Designing a minibinder against snaclec factor IX-binding protein subunit A

The target was subunit A of the snaclec coagulation factor IX-binding protein, a C-type lectin-like venom protein from Colubroidea snakes. Its site comprised an exposed strand edge and neighbouring loops.

Target sequence: DCPSGWSSYEGHCYKPFKLYKTWDDAERFCTEQAKGGHLVSIESAGEADFVAQLVTENIQNTKSYVWIGLRVQGKEKQCSSEWSDGSSVSYENWIEAESKTCLGLEKETGFRKWVNIYCGQQNPFVCEA

Starting minibinder, 94 residues: GRRRLKVTDSDVEEVKREYEARKLMGNLRIRAGDSLIIIAEFPLRKPDAAGLREARKYRLAIAEILVDMGMRFLIDESQRGRILTYTFEATPLQ

Here is the predicted structure of the unmutated complex.
């Protein structure tokens, strides 16, 4: 079963964190919190409803986005596939940081629709394991 | 640089061109108004993991096109029966 403080849904464990982290830092945090941990992957409407409710009940900031475990990259992606281990390549230069887009849930949509957000923004998040 | 651009008919054509250039099959329903609205429907004749993975590749590809166009977008996913629908609502990034 799920660790203490985590919620169960269809064989997976979920925990919202009210900490403010960039997408990359939130993902790393999730891997450290539980074996197999990662930012939440939403794979069904039922899971989306569950996560939205979990967020609503635990993260009540009127200005907050909430990170989920999806990134979208622009046309530099063909270069990214050649940099499959590019996690060691710094994306801290301004241009590369601005080209990255990470997805989150927006309060105004009831945390049900995904929106692209600058990956360096610090937001609360949901881990799944 | 400029932070806000209007959605235009050329945005519709760019989505169509980029979609075709990526050799994606099927027709998109695209409307230009205050926002660019893109609707992609996938009939899942076999609702197995492979069919869902294929549909999600299309979702990702459309999102990549919108990122390349400098758009902020929302994605909504719904399923009615065996039809999976992705709806994108996009505006230029601020």
């Amino acid at each position: 079963d799920c660790p203490s403080g985590w919620s169960s849904y269809e064989g997976h464990c979920y925990k919202p964190f009210k900490l403010y982290k960039t997408w990359d830092d939130a993902e790393r945090f999730c891997t450290e919190q539980a074996k197999g941990g990662h930012l939440v992957s939403i794979e069904s409407a039922g899971e989306a409803d569950f996560v939205a409710q979990l967020v609503t009940e635990n993260i009540q900031n009127t200005k907050s986005y909430v990170w989920i475990g999806l990134r979208v990259q622009g046309k530099e992606k063909q270069c990214s596939s050649e940099w499959s281990d590019g996690s060691s390549v710094s994306y801290e230069n301004w241009i590369e940081a601005e080209s990255k887009t990470c997805l989150g849930l927006e309060k105004e949509t009831g945390f049900r629709k995904w929106v692209n957000i600058y990956c360096g923004q610090q937001n609360p998040f949901v881990c799944e394991a | 640089g400029r932070r806000r651009l209007k959605v235009t008919d050329s945005d519709v054509e760019e989505v169509k061109r980029e979609y075709e250039a990526r050799k994606l099959m099927g027709n998109l329903r695209i409307r230009a108004g205050d926002s660019l609205i893109i609707i992609a429907e996938f009939p899942l004749r076999k609702p197995d993991a492979a069919g869902l993975r294929e549909a999600r590749k299309y979702r990702l590809a459309i999102a990549e096109i919108l990122v390349d166009m400098g758009m902020r977008f929302l994605i909504d996913e719904s399923q009615r029966g065996r039809i999976l629908t992705y709806t994108f609502e996009a505006t230029p990034l601020q």

Initially, the binder's third strand ran along target residues Lys113 to Asn116, while its second helix met the target's Glu43, Val72 and Trp114. All structures and outcomes were computed, by predicting and comparing interfaces, rather than measured. Each variant was made from the best design so far, the incumbent, and compared with it; substitutions always refer to the binder.

1. The first variant had aspartate in place of Glu18, tyrosine in place of Asp68 and glutamine in place of Asp76. It ranked level with the starting design, which remained the incumbent. Tyrosine still lay against target Lys75 but lost the hydrogen bond to its backbone, while glutamine gained one to target Lys113, perhaps in compensation. Position 18, in the first helix, gave up only a glancing contact.

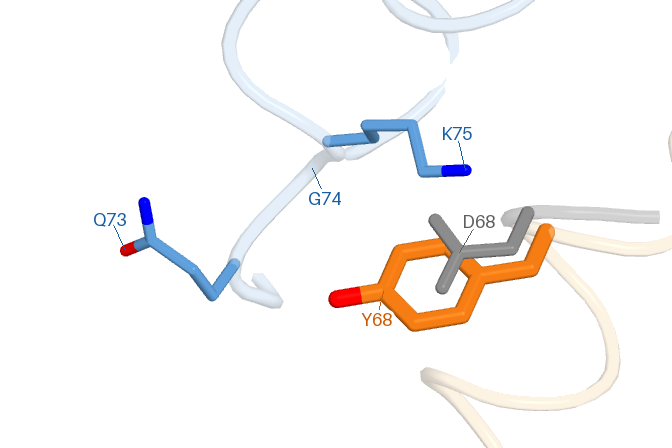
Tyrosine (orange) in place of Asp68 (gray), beside target Gln73, Gly74 and Lys75 (blue). Dashes in these pictures mark polar contacts in a single prediction; the text counts only contacts that most of the models share.

2. With lysine in place of Arg56, tyrosine in place of Glu64 and asparagine in place of Phe73, the binder ranked far worse. In the incumbent, these positions formed a salt bridge to target Glu43, leaned on target Val72 and lay against target Asn116, respectively. The variant could not be placed reliably, so its own contacts were unknown.

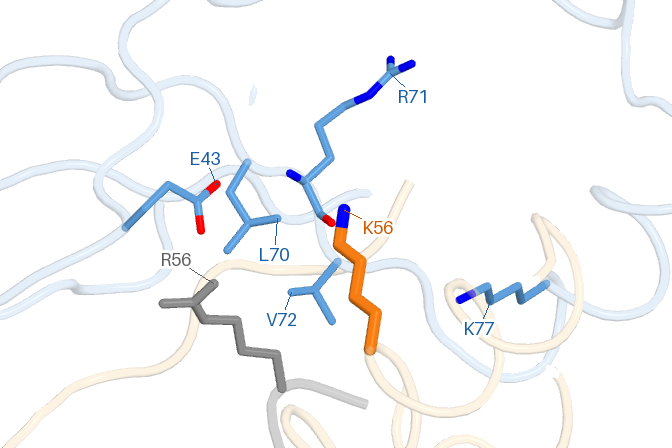
Lysine in place of Arg56, overlaid on the incumbent's pose near target Glu43, Leu70 and Arg71.

3. Glycine in place of Phe73, arginine in place of Leu74 and threonine in place of Asp76 came out far behind in the prediction. All lay in the third strand, originally facing target Asn116, Val115 and Lys113. No dependable complex emerged, but glycine's flexibility may have loosened a backbone that had hydrogen-bonded to the target.

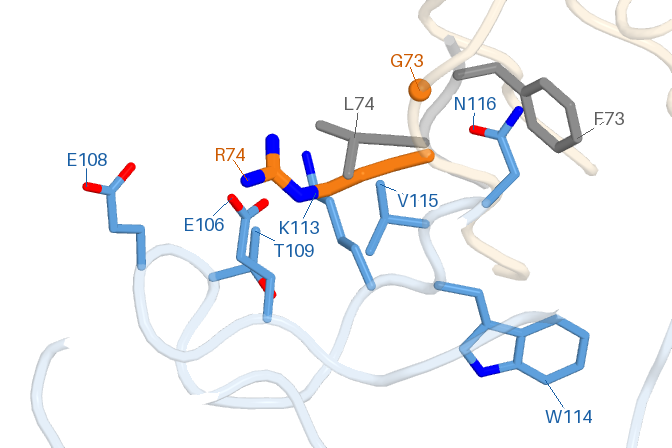
Glycine in place of Phe73 and arginine in place of Leu74, overlaid on the incumbent's pose along target Lys113 to Asn116.

4. The second helix received isoleucine in place of Arg56, glutamine in place of Arg59 and methionine in place of Glu64. This variant was predicted to bind far more weakly. Isoleucine could not preserve the salt bridge to target Glu43, and glutamine offered a shorter side chain where arginine had covered target Trp114. Either might have mattered, though the new arrangement was uncertain.

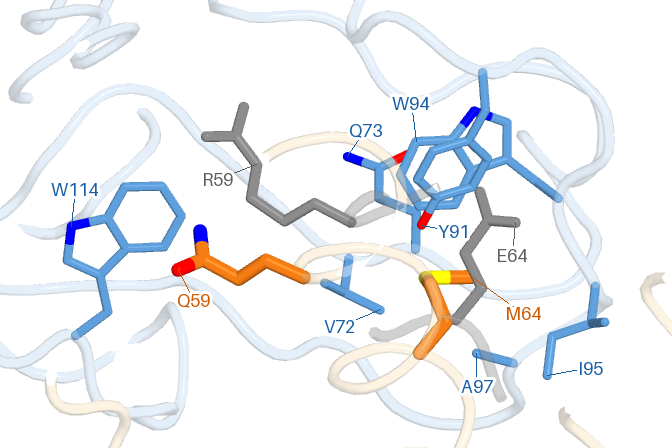
Methionine in place of Glu64 and glutamine in place of Arg59, with target Val72, Trp94 and Trp114.

5. A variant carrying aspartate in place of Arg56, aspartate in place of Arg72 and phenylalanine in place of Leu74 ranked far worse. The arginines had paired with target Glu43 and Glu106, and the leucine had rested on target Val115. Repulsion from the reversed charges was a plausible cause, but there was no trustworthy pose to confirm it.

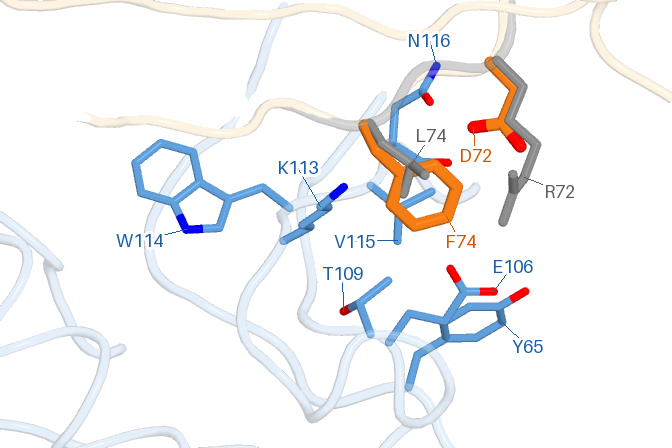
Phenylalanine in place of Leu74 and aspartate in place of Arg72, overlaid on the incumbent's pose near target Glu106 and Val115.

6. Aspartate in place of Glu64, tyrosine in place of Leu74 and isoleucine in place of Asp76 left the design far behind in the prediction. The original side chains had touched target Val72, Val115 and Lys113. With the binder's placement unresolved, shorter reach from the helix could not be separated from added bulk on the strand.

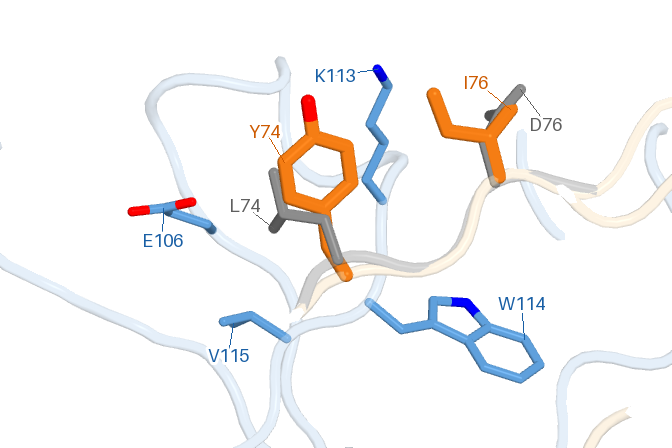
Tyrosine in place of Leu74 and isoleucine in place of Asp76, overlaid on the incumbent's pose near target Lys113 and Val115.

7. Next came histidine in place of Arg22, glutamine in place of Leu60 and serine in place of Leu74. The ranking hardly moved, and the incumbent stayed. Both helix positions had been marginal contacts. Serine only brushed target Val115, and binder Arg72 also stopped packing there, suggesting that close side-chain contact with this valine was dispensable.

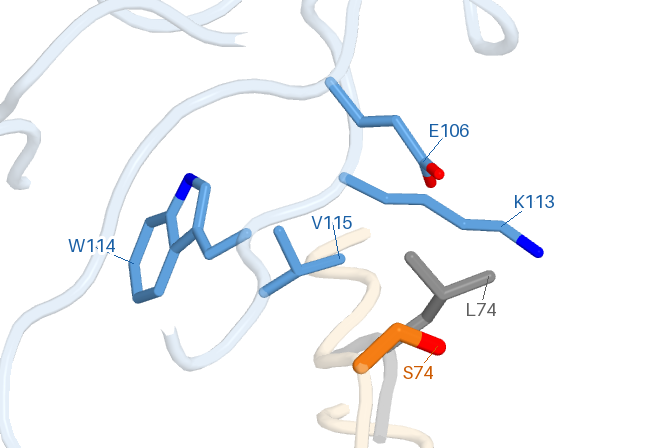
Serine in place of Leu74, beside target Lys113, Trp114 and Val115.

8. With threonine in place of Ala63, lysine in place of Glu64 and asparagine in place of Asp76, the binder was predicted to bind more weakly. Both helix residues had sat against target Val72, and the aspartate against target Lys113. Branched threonine suits helices less well than alanine and may have crowded the valine, although the modelled placement was too doubtful to tell.

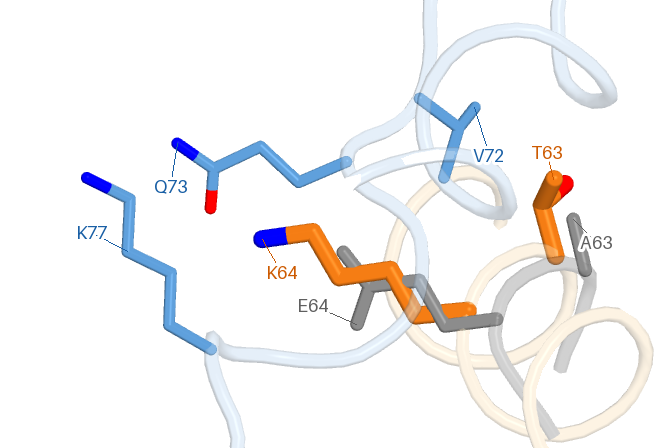
Lysine in place of Glu64 and threonine in place of Ala63, with target Val72, Gln73 and Lys77.

9. Glutamate in place of Lys57, leucine in place of Phe73 and leucine in place of Glu77 came out far ahead in the prediction, and all were carried forward. Binder Glu77 had made no lasting contact, whereas leucine at this third-strand position nestled against target Ile42, Glu43, Ser44 and Trp114, its backbone hydrogen-bonding to target Arg112. Binder Leu73 preserved the backbone bond and packing with target Asn116, and position 57 stayed out of the interface. Elsewhere, binder Arg59 gained a salt bridge to target Glu43, binder Arg56 lost its hydrogen bond to that residue's backbone, and binder Tyr86 reached target Trp114. Exchanging an acid for a hydrophobic side chain beside a glutamate and a tryptophan seemed the likeliest explanation, but no variant isolated it.

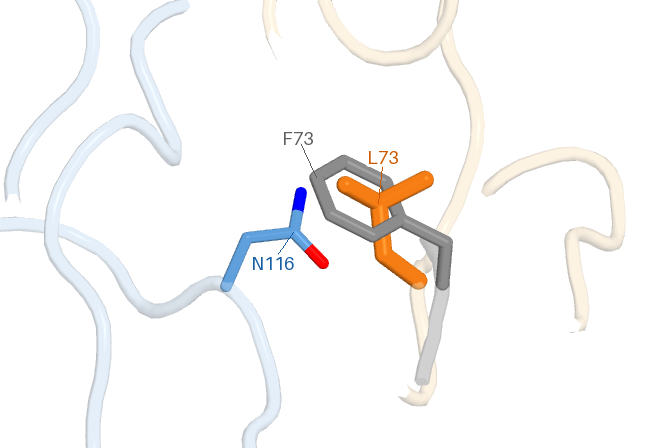
Leucine in place of Phe73, beside target Asn116.

10. The new incumbent received tyrosine in place of Arg72, aspartate in place of Leu77 and phenylalanine in place of Leu84. The result ranked far worse. Tyrosine removed the charge paired with target Glu106, and aspartate returned an acid to the position beside target Glu43, which binder Leu84 had only grazed. Both charge changes could have hurt, though no reliable pose was found.

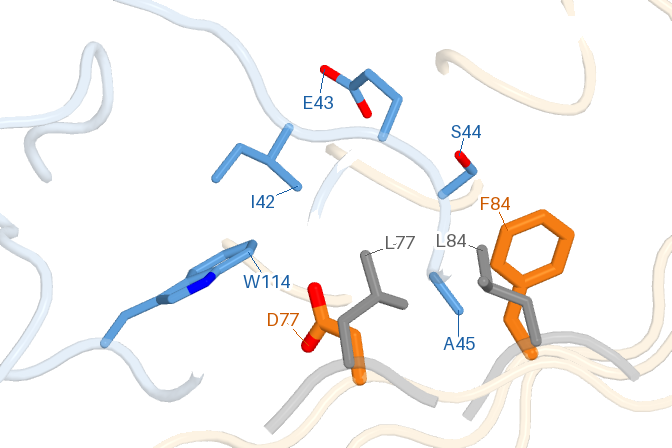
Aspartate in place of Leu77 and phenylalanine in place of Leu84, overlaid on the incumbent's pose near target Glu43, Ser44 and Trp114.

11. Glutamate in place of Arg56, lysine in place of Arg72 and serine in place of Ile75 gave a binder predicted to bind far more weakly. Its contacts could not be assigned. Glutamate may have repelled target Glu43, and serine offered little of the nonpolar surface that isoleucine had laid on target Trp114. Lysine kept the charge suited to target Glu106, with less reach.

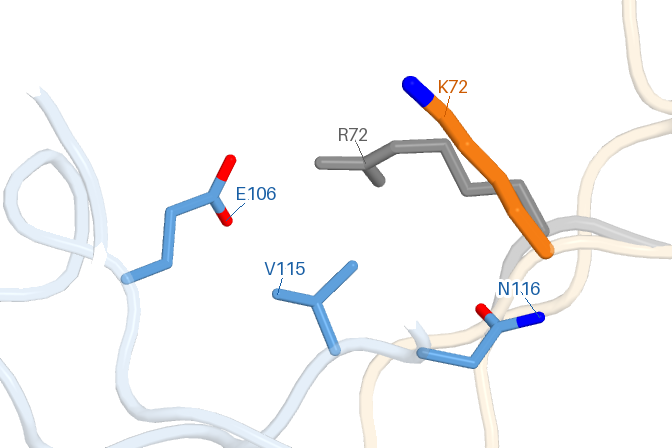
Lysine in place of Arg72, overlaid on the incumbent's pose near target Glu106, Val115 and Asn116.

12. The variant with alanine in place of Leu52, serine in place of Asp68 and tryptophan in place of Leu73 fell far behind in the prediction. The helix residues had skimmed target Glu43 and rested on target Lys75, respectively. Phenylalanine and leucine had both fitted against target Asn116, so tryptophan was possibly too large, but the uncertain complex left this open.

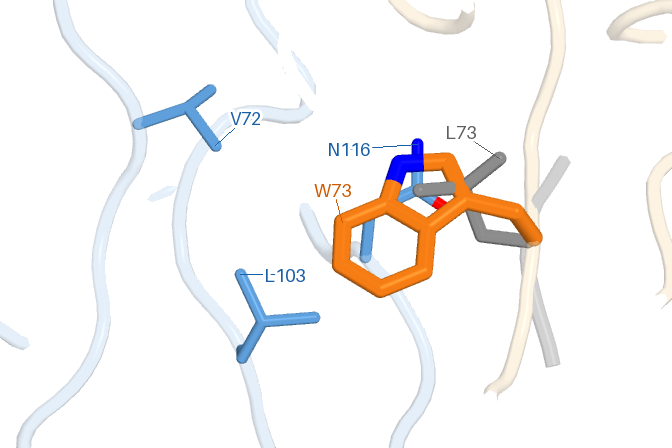
Tryptophan in place of Leu73, overlaid on the incumbent's pose near target Val72, Leu103 and Asn116.

13. Tyrosine in place of Arg56, histidine in place of Asp76 and methionine in place of Gln79 together ranked far worse. Tyrosine could not supply the salt bridge to target Glu43. On the strand, the aspartate had met target Lys113, and the glutamine had lightly touched target Ser44 and Ala45. Without a credible pose, no substitution could be singled out.

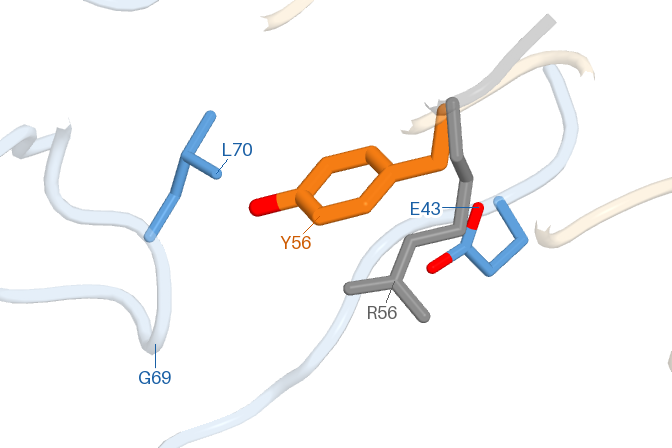
Tyrosine in place of Arg56, overlaid on the incumbent's pose near target Glu43, Gly69 and Leu70.

14. With alanine in place of Val67, asparagine in place of Asp76 and arginine in place of Ser78, predicted binding was far weaker. Alanine trimmed a contact with target Val72, while the other substitutions made the strand more positive near target Arg112 and Lys113. Lost packing and repulsion were both conceivable, but the binder's position was undetermined.

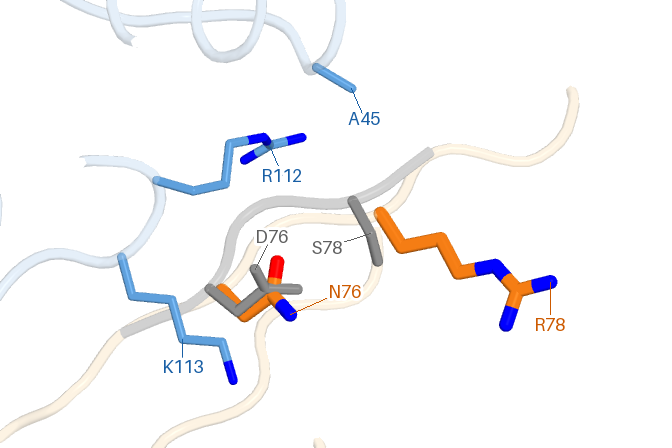
Asparagine in place of Asp76 and arginine in place of Ser78, overlaid on the incumbent's pose near target Ala45, Arg112 and Lys113.

15. A variant carrying lysine in place of Arg59, tryptophan in place of Tyr86 and glutamate in place of Leu93 was predicted to bind more tightly and became the incumbent. Lysine surrendered the salt bridge to target Glu43 but lay against target Leu70 as well as Trp114. The fourth-strand tryptophan kept the contact with target Trp114 using a larger ring, and the loop glutamate added a salt bridge to target Lys100, which leucine had merely rested against. Binder Leu52 and Leu60 settled onto target Glu43 and Leu70, respectively, while binder Leu77 traded target Ile42 and Glu43 for Ala45. The gain could have reflected the new charge pair, the repacking or both.

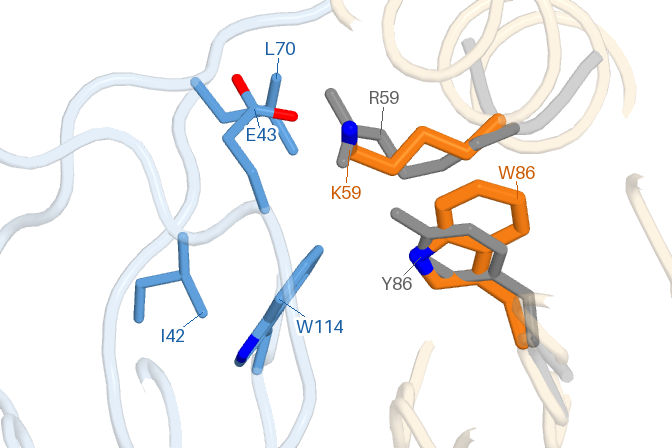
Lysine in place of Arg59 and tryptophan in place of Tyr86, with target Glu43, Leu70 and Trp114.

16. Lysine in place of Arg56, valine in place of Lys59 and serine in place of Asp76 ranked about even with the incumbent and were not kept. Lysine stayed against target Leu70 but lost the salt bridge to target Glu43 and the hydrogen bond to target Gly69. Valine scarcely reached target Trp114, and serine still touched target Lys113 but lacked aspartate's salt bridge to target Arg112. Binder Leu77 also lost its backbone bond, while binder Val67 gained contact with target Asn116. The contacts did not explain why these losses cost so little.

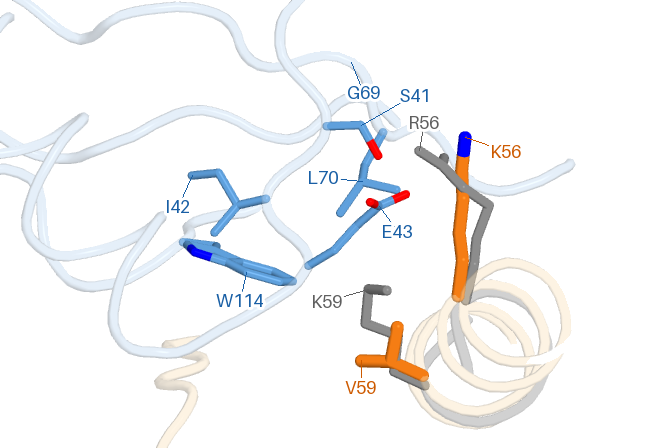
Lysine in place of Arg56 and valine in place of Lys59, with target Glu43, Gly69, Leu70 and Trp114.

The best design overall was variant 15, which ranked far better than the start and carried Glu57, Lys59, Leu73, Leu77, Trp86 and Glu93.

Final sequence: GRRRLKVTDSDVEEVKREYEARKLMGNLRIRAGDSLIIIAEFPLRKPDAAGLREAREYKLAIAEILVDMGMRLLIDLSQRGRILTWTFEATPEQ

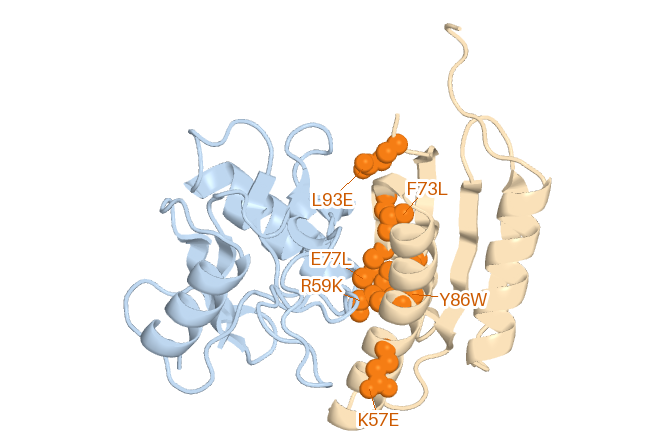
The final complex, with the target pale blue, the binder pale orange and side chains that differ from the start as orange spheres.

The predictions favored a binder strand paired with the target's strand edge, with backbone hydrogen bonds from binder Met71 and Leu73 to target Asn116, binder Ile75 to target Trp114, and binder Leu77 to target Arg112. They also favored nonpolar cover for target Trp114, supplied by binder Ile75, Leu77, an aromatic residue at 86 and the long side chain at 59. Around this core, binder Leu60 and Val67 met target Leu70 and Val72, and binder Arg56, Arg72, Asp76 and Glu93 complemented target Glu43, Glu106, Arg112 and Lys100, respectively. Not every contact appeared essential, since lysine at binder position 56, valine at 59, serine at 74, and glutamine or serine at 76 all occurred in variants that held their rank.

On the binder, the predictions argued against losing the positive charge at 56, replacing Glu64 or Arg72, enlarging Leu74, or placing serine at 75, an acid at 77, or glycine, asparagine or tryptophan at 73. Because substitutions always came in groups, each of these preferences remained an inference.